Nanobody substitutions against a lumazine-binding protein

The site on this lumazine-binding protein from Alphaproteobacteria posed a mixed chemical problem. Acidic side chains lay among alanines, methionines and aromatic rings, across a helix, neighbouring strands and loops. A binder had to cover the nonpolar surface while finding partners for the charges and backbone groups it shielded from water. All structures and binding effects described here were computed, and none was measured.

Target sequence: MTTSEHIAALTALVETYVMAMTRGDRPALERIFFGKASEVGHYEGELLWNSRDAFIAMCEDAADAETDPFWAISSVSVQGDIAMLHVENDWAGMRFDDFLTVLLHEGSWRIVSKVYRIR

Starting nanobody (VHH, 122 residues): EVQVVESGGGLVQPGGSLRLSCAASGFSLGSPRVILGWYRQAPGNQHERVAIILWGGSTIYPDSVKGRFTISRDNAKNTGYLQMNSLKSEDTAVYYCATLILTDGEPADKYWGQGTQVTVSS

Modelled complex:
């Protein structure tokens, strides 16, 4: 797969990620995150270390069918079958910086970890 | 033991107001690990979310109640609230508070109260 093809696939992953988080779309989130993925950061002043399933449960509780969330990819670094993404996005009325670490596995990019900060 | 208990339901005329309370025990409502929500269920229906509050104060409401209902909490009393104004007959339901509790490295746990009836009729 060429670098251009990887960038296109990673961009599609980010769009899926942002939309699935906003909509509380559990099947989509389960597809794009590894089962052992972690979501880690300071959430409103306290360190949280969520499992994938805890993160998805939070997204389901905060699900919003109407919002068209802002998002942008600030940087992409690809090295073979690994990549790191800096994504800016809105979620639940807050602006986030996300660092997503992703791995190409069985033909698909999937998120290994999310480390975030709230602006 | 984690528990939430609702109170404040009753019979009210259309256009009236009620304030529901959600008394929490076994955890702190002020924790950023806690998401508090209000849900309602009319007979034959699934639970409908009517309000969510994050500990930082962000709130989410569906269009059906936006502008009429307000979720809040008093961390010193460890109690959540749902202020319901301009009530309509279609707001008649059993109202539940529920909390999602995030624990590092574990699945989240969701706890439901037993419900309080709100009836809006002439």

Residues are numbered sequentially along each chain, without an antibody numbering scheme. In the starting model, binder Arg33 in CDR1 formed a salt bridge with target Glu46, and binder Lys110 in CDR3 formed one with target Asp61. CDR3 also lay against the target helix and hydrogen bonded to the strand backbone at target Trp49.

The first candidate was Leu54Asn in CDR2, where the leucine only grazed target Tyr43, Glu44, Ala92 and Met94. With this substitution, affinity was predicted to fall far below that of the starting design. No reliable pose emerged for the variant, so its contacts could not be read. A polar amide may have been costly to bury beside this largely nonpolar patch. Leu54 was retained.

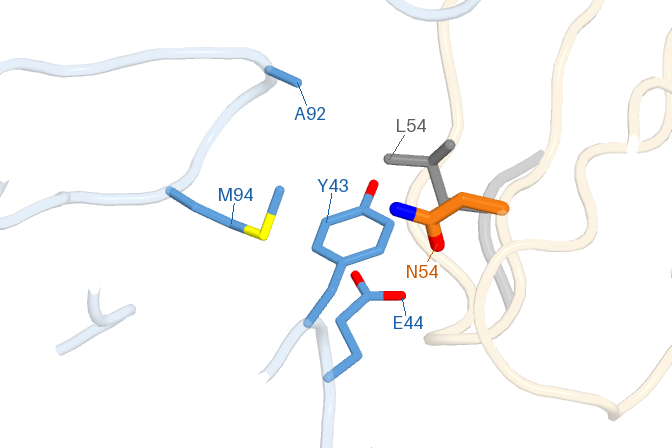
Leu54Asn laid onto the earlier design's pose, with the old side chain in gray, the new one in orange, and target Tyr43, Glu44, Ala92 and Met94 in blue. The close-ups each come from a single predicted structure, whose polar contacts are dashed; some don't hold up in repeat predictions, and the text doesn't count them.

Ser58Tyr replaced a CDR2 serine that scarcely reached target Ala92. The predicted result was an improvement in binding over the start. The tyrosine rested against Ala92 and Gly93 in a target loop, and binder Leu54 gained contact with target Ala62. Residues as small as alanine and glycine leave the backbone accessible, which probably suited a broad, flat ring. This became the best design so far.

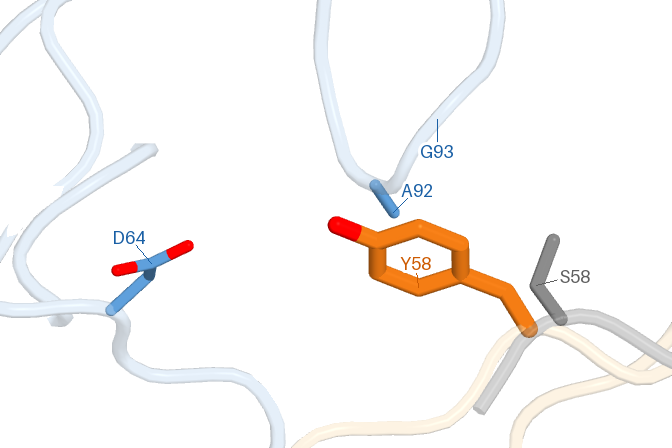
Ser58Tyr with target Asp64, Ala92 and Gly93.

Asp104Met altered a CDR3 aspartate that lay against target Trp49 and hydrogen bonded to its backbone. The variant was predicted to bind far worse than the best design so far. Methionine made contact with target Leu47 and Trp49, but the hydrogen bond was gone, as was the one from the backbone of binder Glu106 to target Ser51. Nonpolar contact apparently could not replace the polar links along this strand.

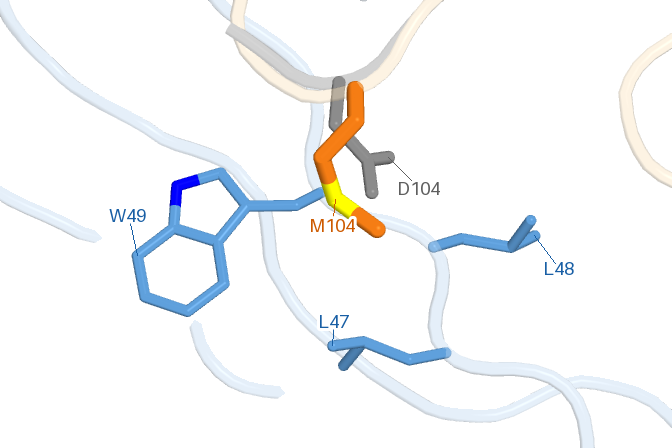
Asp104Met with target Leu47, Leu48 and Trp49.

Asp104Gln exchanged the same aspartate, the partner of target Trp49, for a longer, neutral amide. Computed binding strength was far lower than for the best design so far. Glutamine hydrogen bonded to the backbone of target Leu47 and Trp49 and touched Leu48 and Trp49, yet binder Glu106 again lost its bond to target Ser51. Hydrogen bonding alone therefore seemed insufficient, and the aspartate's short reach or its charge may have mattered.

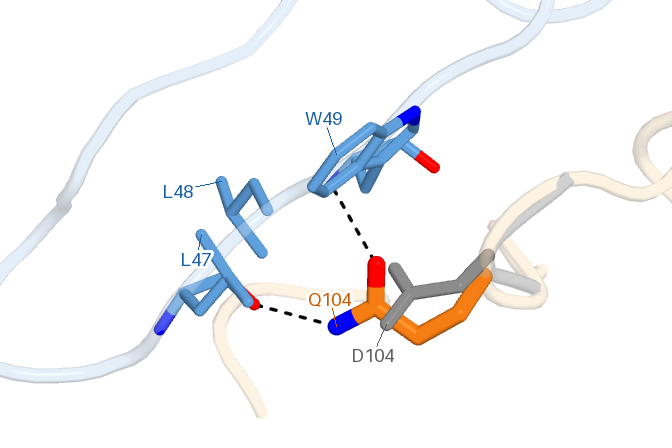
Asp104Gln with target Leu47, Leu48 and Trp49.

Gly56Thr added a side chain to a CDR2 glycine whose backbone, in the best design so far, hydrogen bonded to target Tyr43. The computed verdict was beneficial. In place of that bond, threonine nestled against target Tyr43 and Met94. Binder Leu54 shifted from target Ala62 to Trp91, while binder Pro32 and Leu102 gained contact with target Leu48 and Ala54, respectively. The small branched side chain probably filled a gap and helped the loops settle on nonpolar surface. It was carried forward with Ser58Tyr.

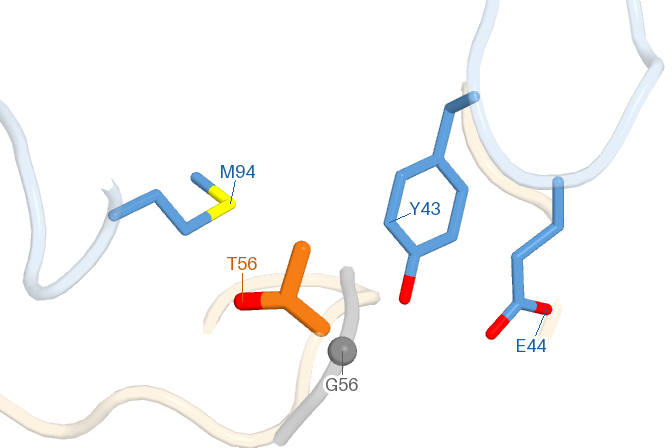
Gly56Thr with target Tyr43, Glu44 and Met94.

Leu100Met changed a CDR3 leucine seated on Ala57 and Asp61 of the target helix. In the prediction, the binder bearing it underperformed the best design so far by a wide margin. Methionine touched the same residues, and binder Tyr39 gained a hydrogen bond to target Asp61, but binder Pro32 and Leu102 lost their contacts with target Leu48 and Ala54. Branched leucine may have supported the surrounding fit better than a flexible, unbranched chain, and it was kept.

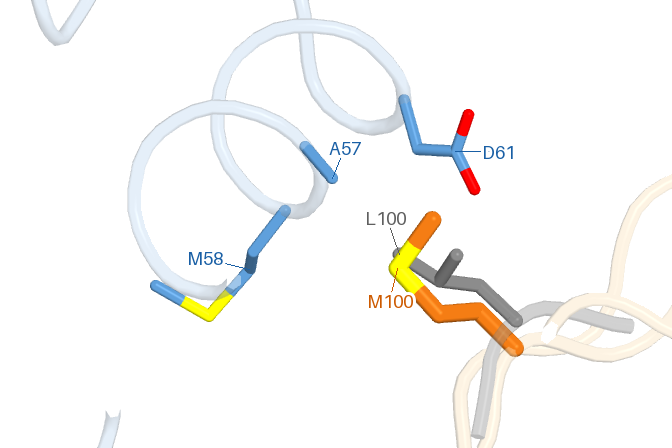
Leu100Met with target Ala57, Met58 and Asp61.

Glu106Met replaced a CDR3 glutamate that, in the current model, only brushed target Ser51 and Ala54. Affinity was expected to stay about where it was. Methionine was just as peripheral, and the hydrogen bond seen earlier at this position had used the binder's backbone, so the side chain probably mattered little. The substitution was not adopted.

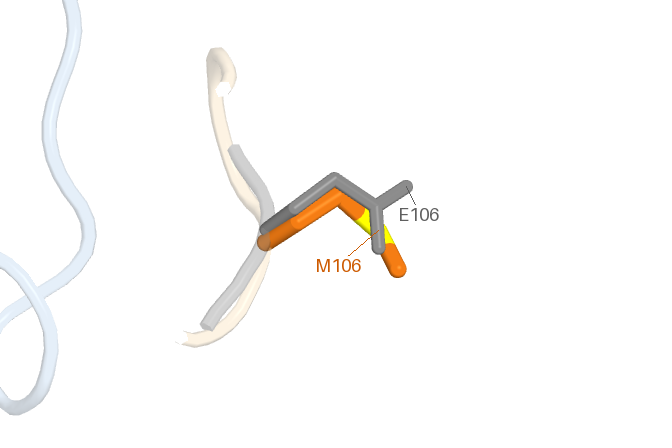
Glu106Met, with no target residue close enough to be drawn.

Asp104Lys reversed the charge of the CDR3 residue bonded to the backbone of target Trp49. The predicted result was a large loss of binding. Lysine made only glancing contact with target Leu47 and Trp49, without the hydrogen bond, and binder Pro32 came away from target Leu48. Methionine, glutamine and lysine are all longer than aspartate and all lack its negative charge, so size and charge could not be separated as causes. Asp104 stayed.

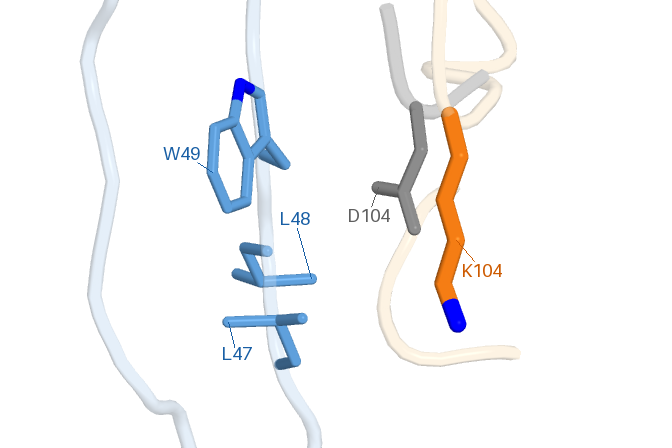
Asp104Lys with target Leu47, Leu48 and Trp49.

Thr103Arg changed the adjacent CDR3 threonine, which lay at the edge of contact with target Trp49. The variant was predicted to bind better than the best design so far. Arginine also only skimmed Trp49, so the contacts did not explain the gain. Longer-range attraction to the acidic target was one possibility. The substitution was carried forward, making Gly56Thr/Ser58Tyr/Thr103Arg the best design so far.

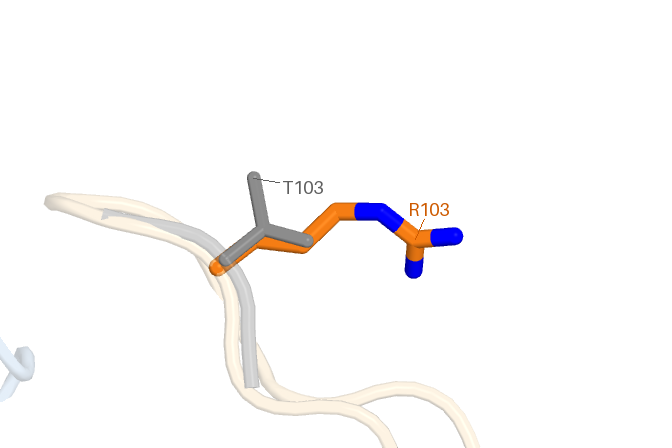
Thr103Arg, with no target residue near enough to be shown.

Ile52Leu moved the branch point of a CDR2 side chain that rested on target Asp61. Modelled binding strength was about level with the best design so far. Leucine reached target Ala62 as well as Asp61, while binder Ile35 lost its contact with Asp61. The gain and the loss may have cancelled, and Ile52 was kept.

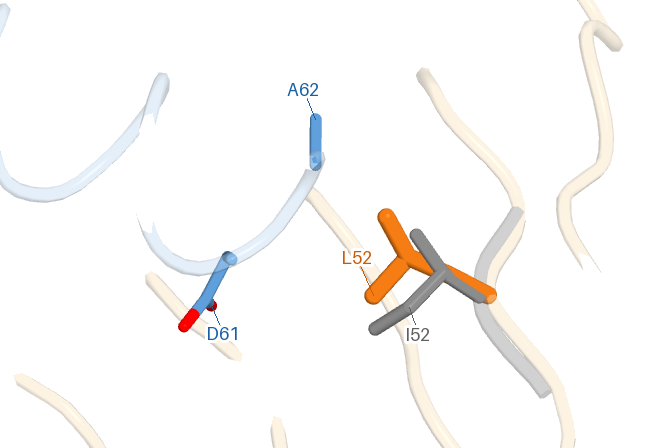
Ile52Leu with target Asp61 and Ala62.

Arg33His replaced the CDR1 arginine that formed a salt bridge with target Glu46, hydrogen bonded to the backbone of Leu47 and leaned on Leu48. The computed verdict was detrimental. Histidine kept only the Leu48 contact, and the backbone bond from binder Glu106 to target Ser51, present again in the best design so far, was also lost. Shorter and mostly uncharged, histidine probably could not serve both the carboxylate and the strand backbone. Arg33 remained.

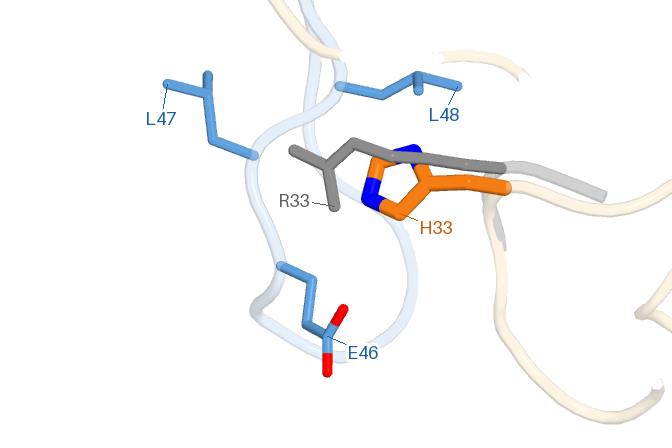
Arg33His with target Glu46, Leu47 and Leu48.

Trp55Phe reduced the size of a CDR2 aromatic residue lying against target Tyr43 and Met58. The binder bearing it was predicted to perform much like the best design so far. Phenylalanine stayed on target Tyr43 and touched Glu44 instead of Met58. Either ring seemed able to provide the contact with Tyr43, and the tryptophan was left in place.

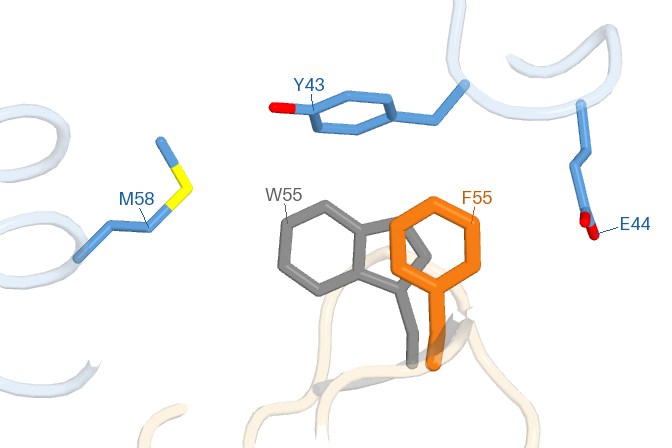
Trp55Phe with target Tyr43, Glu44 and Met58.

Tyr58Ser restored the original serine where the CDR2 tyrosine covered target Ala92 and Gly93. With this reversion, affinity was predicted to decrease. Serine hydrogen bonded to the backbone of Ala92, but the ring's packing disappeared and binder Pro32 lost contact with target Tyr43. Covering this loop appeared to be worth more than the new hydrogen bond, so the tyrosine stayed.

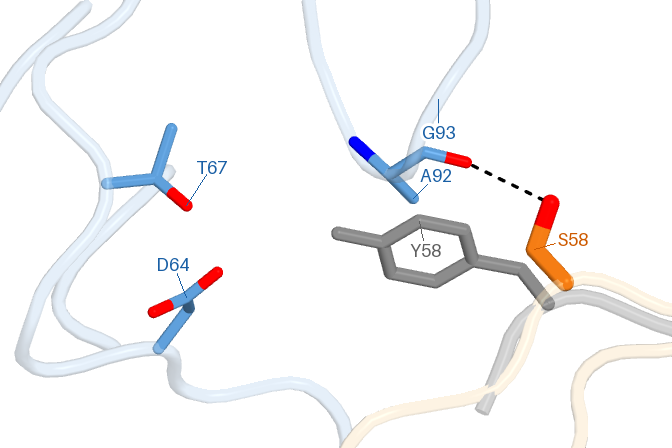
Tyr58Ser with target Asp64, Thr67, Ala92 and Gly93.

Leu102Asp put a carboxylate in place of a CDR3 leucine that sat on Ala54 and Met58 of the target helix. The modelled result was a large loss of binding. Aspartate hardly reached target Asn50 and Ala54. Binder Arg33 lost both its salt bridge to target Glu46 and its bond to the Leu47 backbone, and binder Ile52 left target Asp61. A negative charge facing a nonpolar patch on an acidic surface probably unsettled the wider interface. The candidate was set aside.

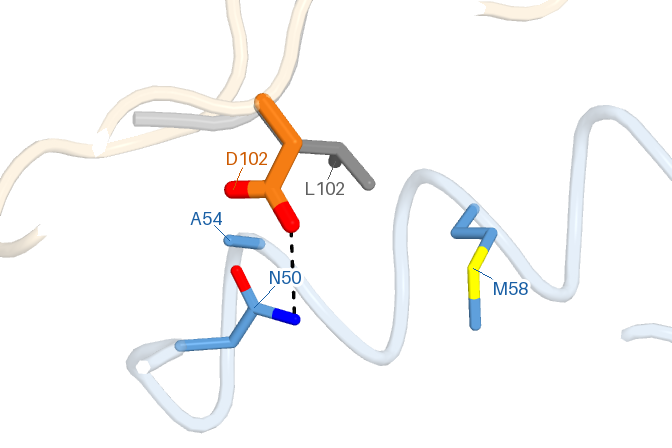
Leu102Asp with target Asn50, Ala54 and Met58.

Tyr58Ile exchanged the CDR2 ring on target Ala92 and Gly93 for a branched aliphatic side chain. The variant was predicted to bind worse than the best design so far. Isoleucine touched the same residues, so the contacts alone did not account for the difference. Taken with the serine result, this suggested that the loop favored tyrosine's broad, flat shape over nonpolar character alone.

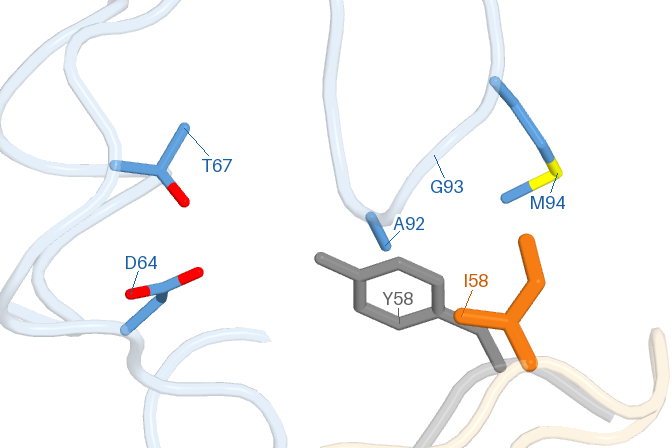
Tyr58Ile with target Asp64, Thr67, Ala92, Gly93 and Met94.

The best design overall was Gly56Thr/Ser58Tyr/Thr103Arg. It was predicted to bind far better than the start, and its interface was modelled with confidence.

Final sequence: EVQVVESGGGLVQPGGSLRLSCAASGFSLGSPRVILGWYRQAPGNQHERVAIILWTGYTIYPDSVKGRFTISRDNAKNTGYLQMNSLKSEDTAVYYCATLILRDGEPADKYWGQGTQVTVSS

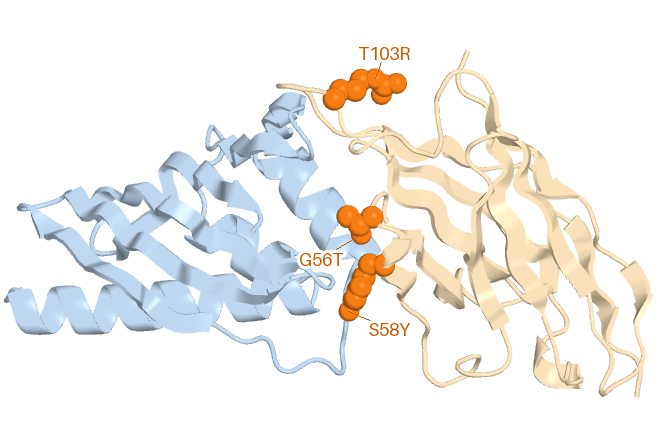
The whole final complex, with the target in pale blue, the binder in pale orange and the side chains that differ from the start as orange spheres.

The predictions favored a binder that met the target's strand with specific polar groups and its helix with branched nonpolar ones. Along the strand, that meant binder Arg33 for target Glu46 and the Leu47 backbone, and the short, acidic binder Asp104 for the backbone of target Trp49. On the helix, it meant leucines at binder positions 100 and 102. In CDR2, the models preferred Leu54 against target Trp91, Thr56 against target Tyr43 and Met94, and Tyr58 over target Ala92 and Gly93. Arginine was favored over threonine at binder position 103, for reasons the contacts left open. Binder Arg49, Gly105 and Lys110 also made polar contacts, but their importance went untested.

The predictions tolerated leucine at binder position 52, phenylalanine at 55 and methionine at 106, without a gain. They argued against asparagine at 54, aspartate at 102, methionine at 100, histidine at 33, longer neutral or basic side chains at 104, and removal of the ring at 58. An added hydrogen bond was no assurance of better predicted binding when it came at the cost of the surrounding fit.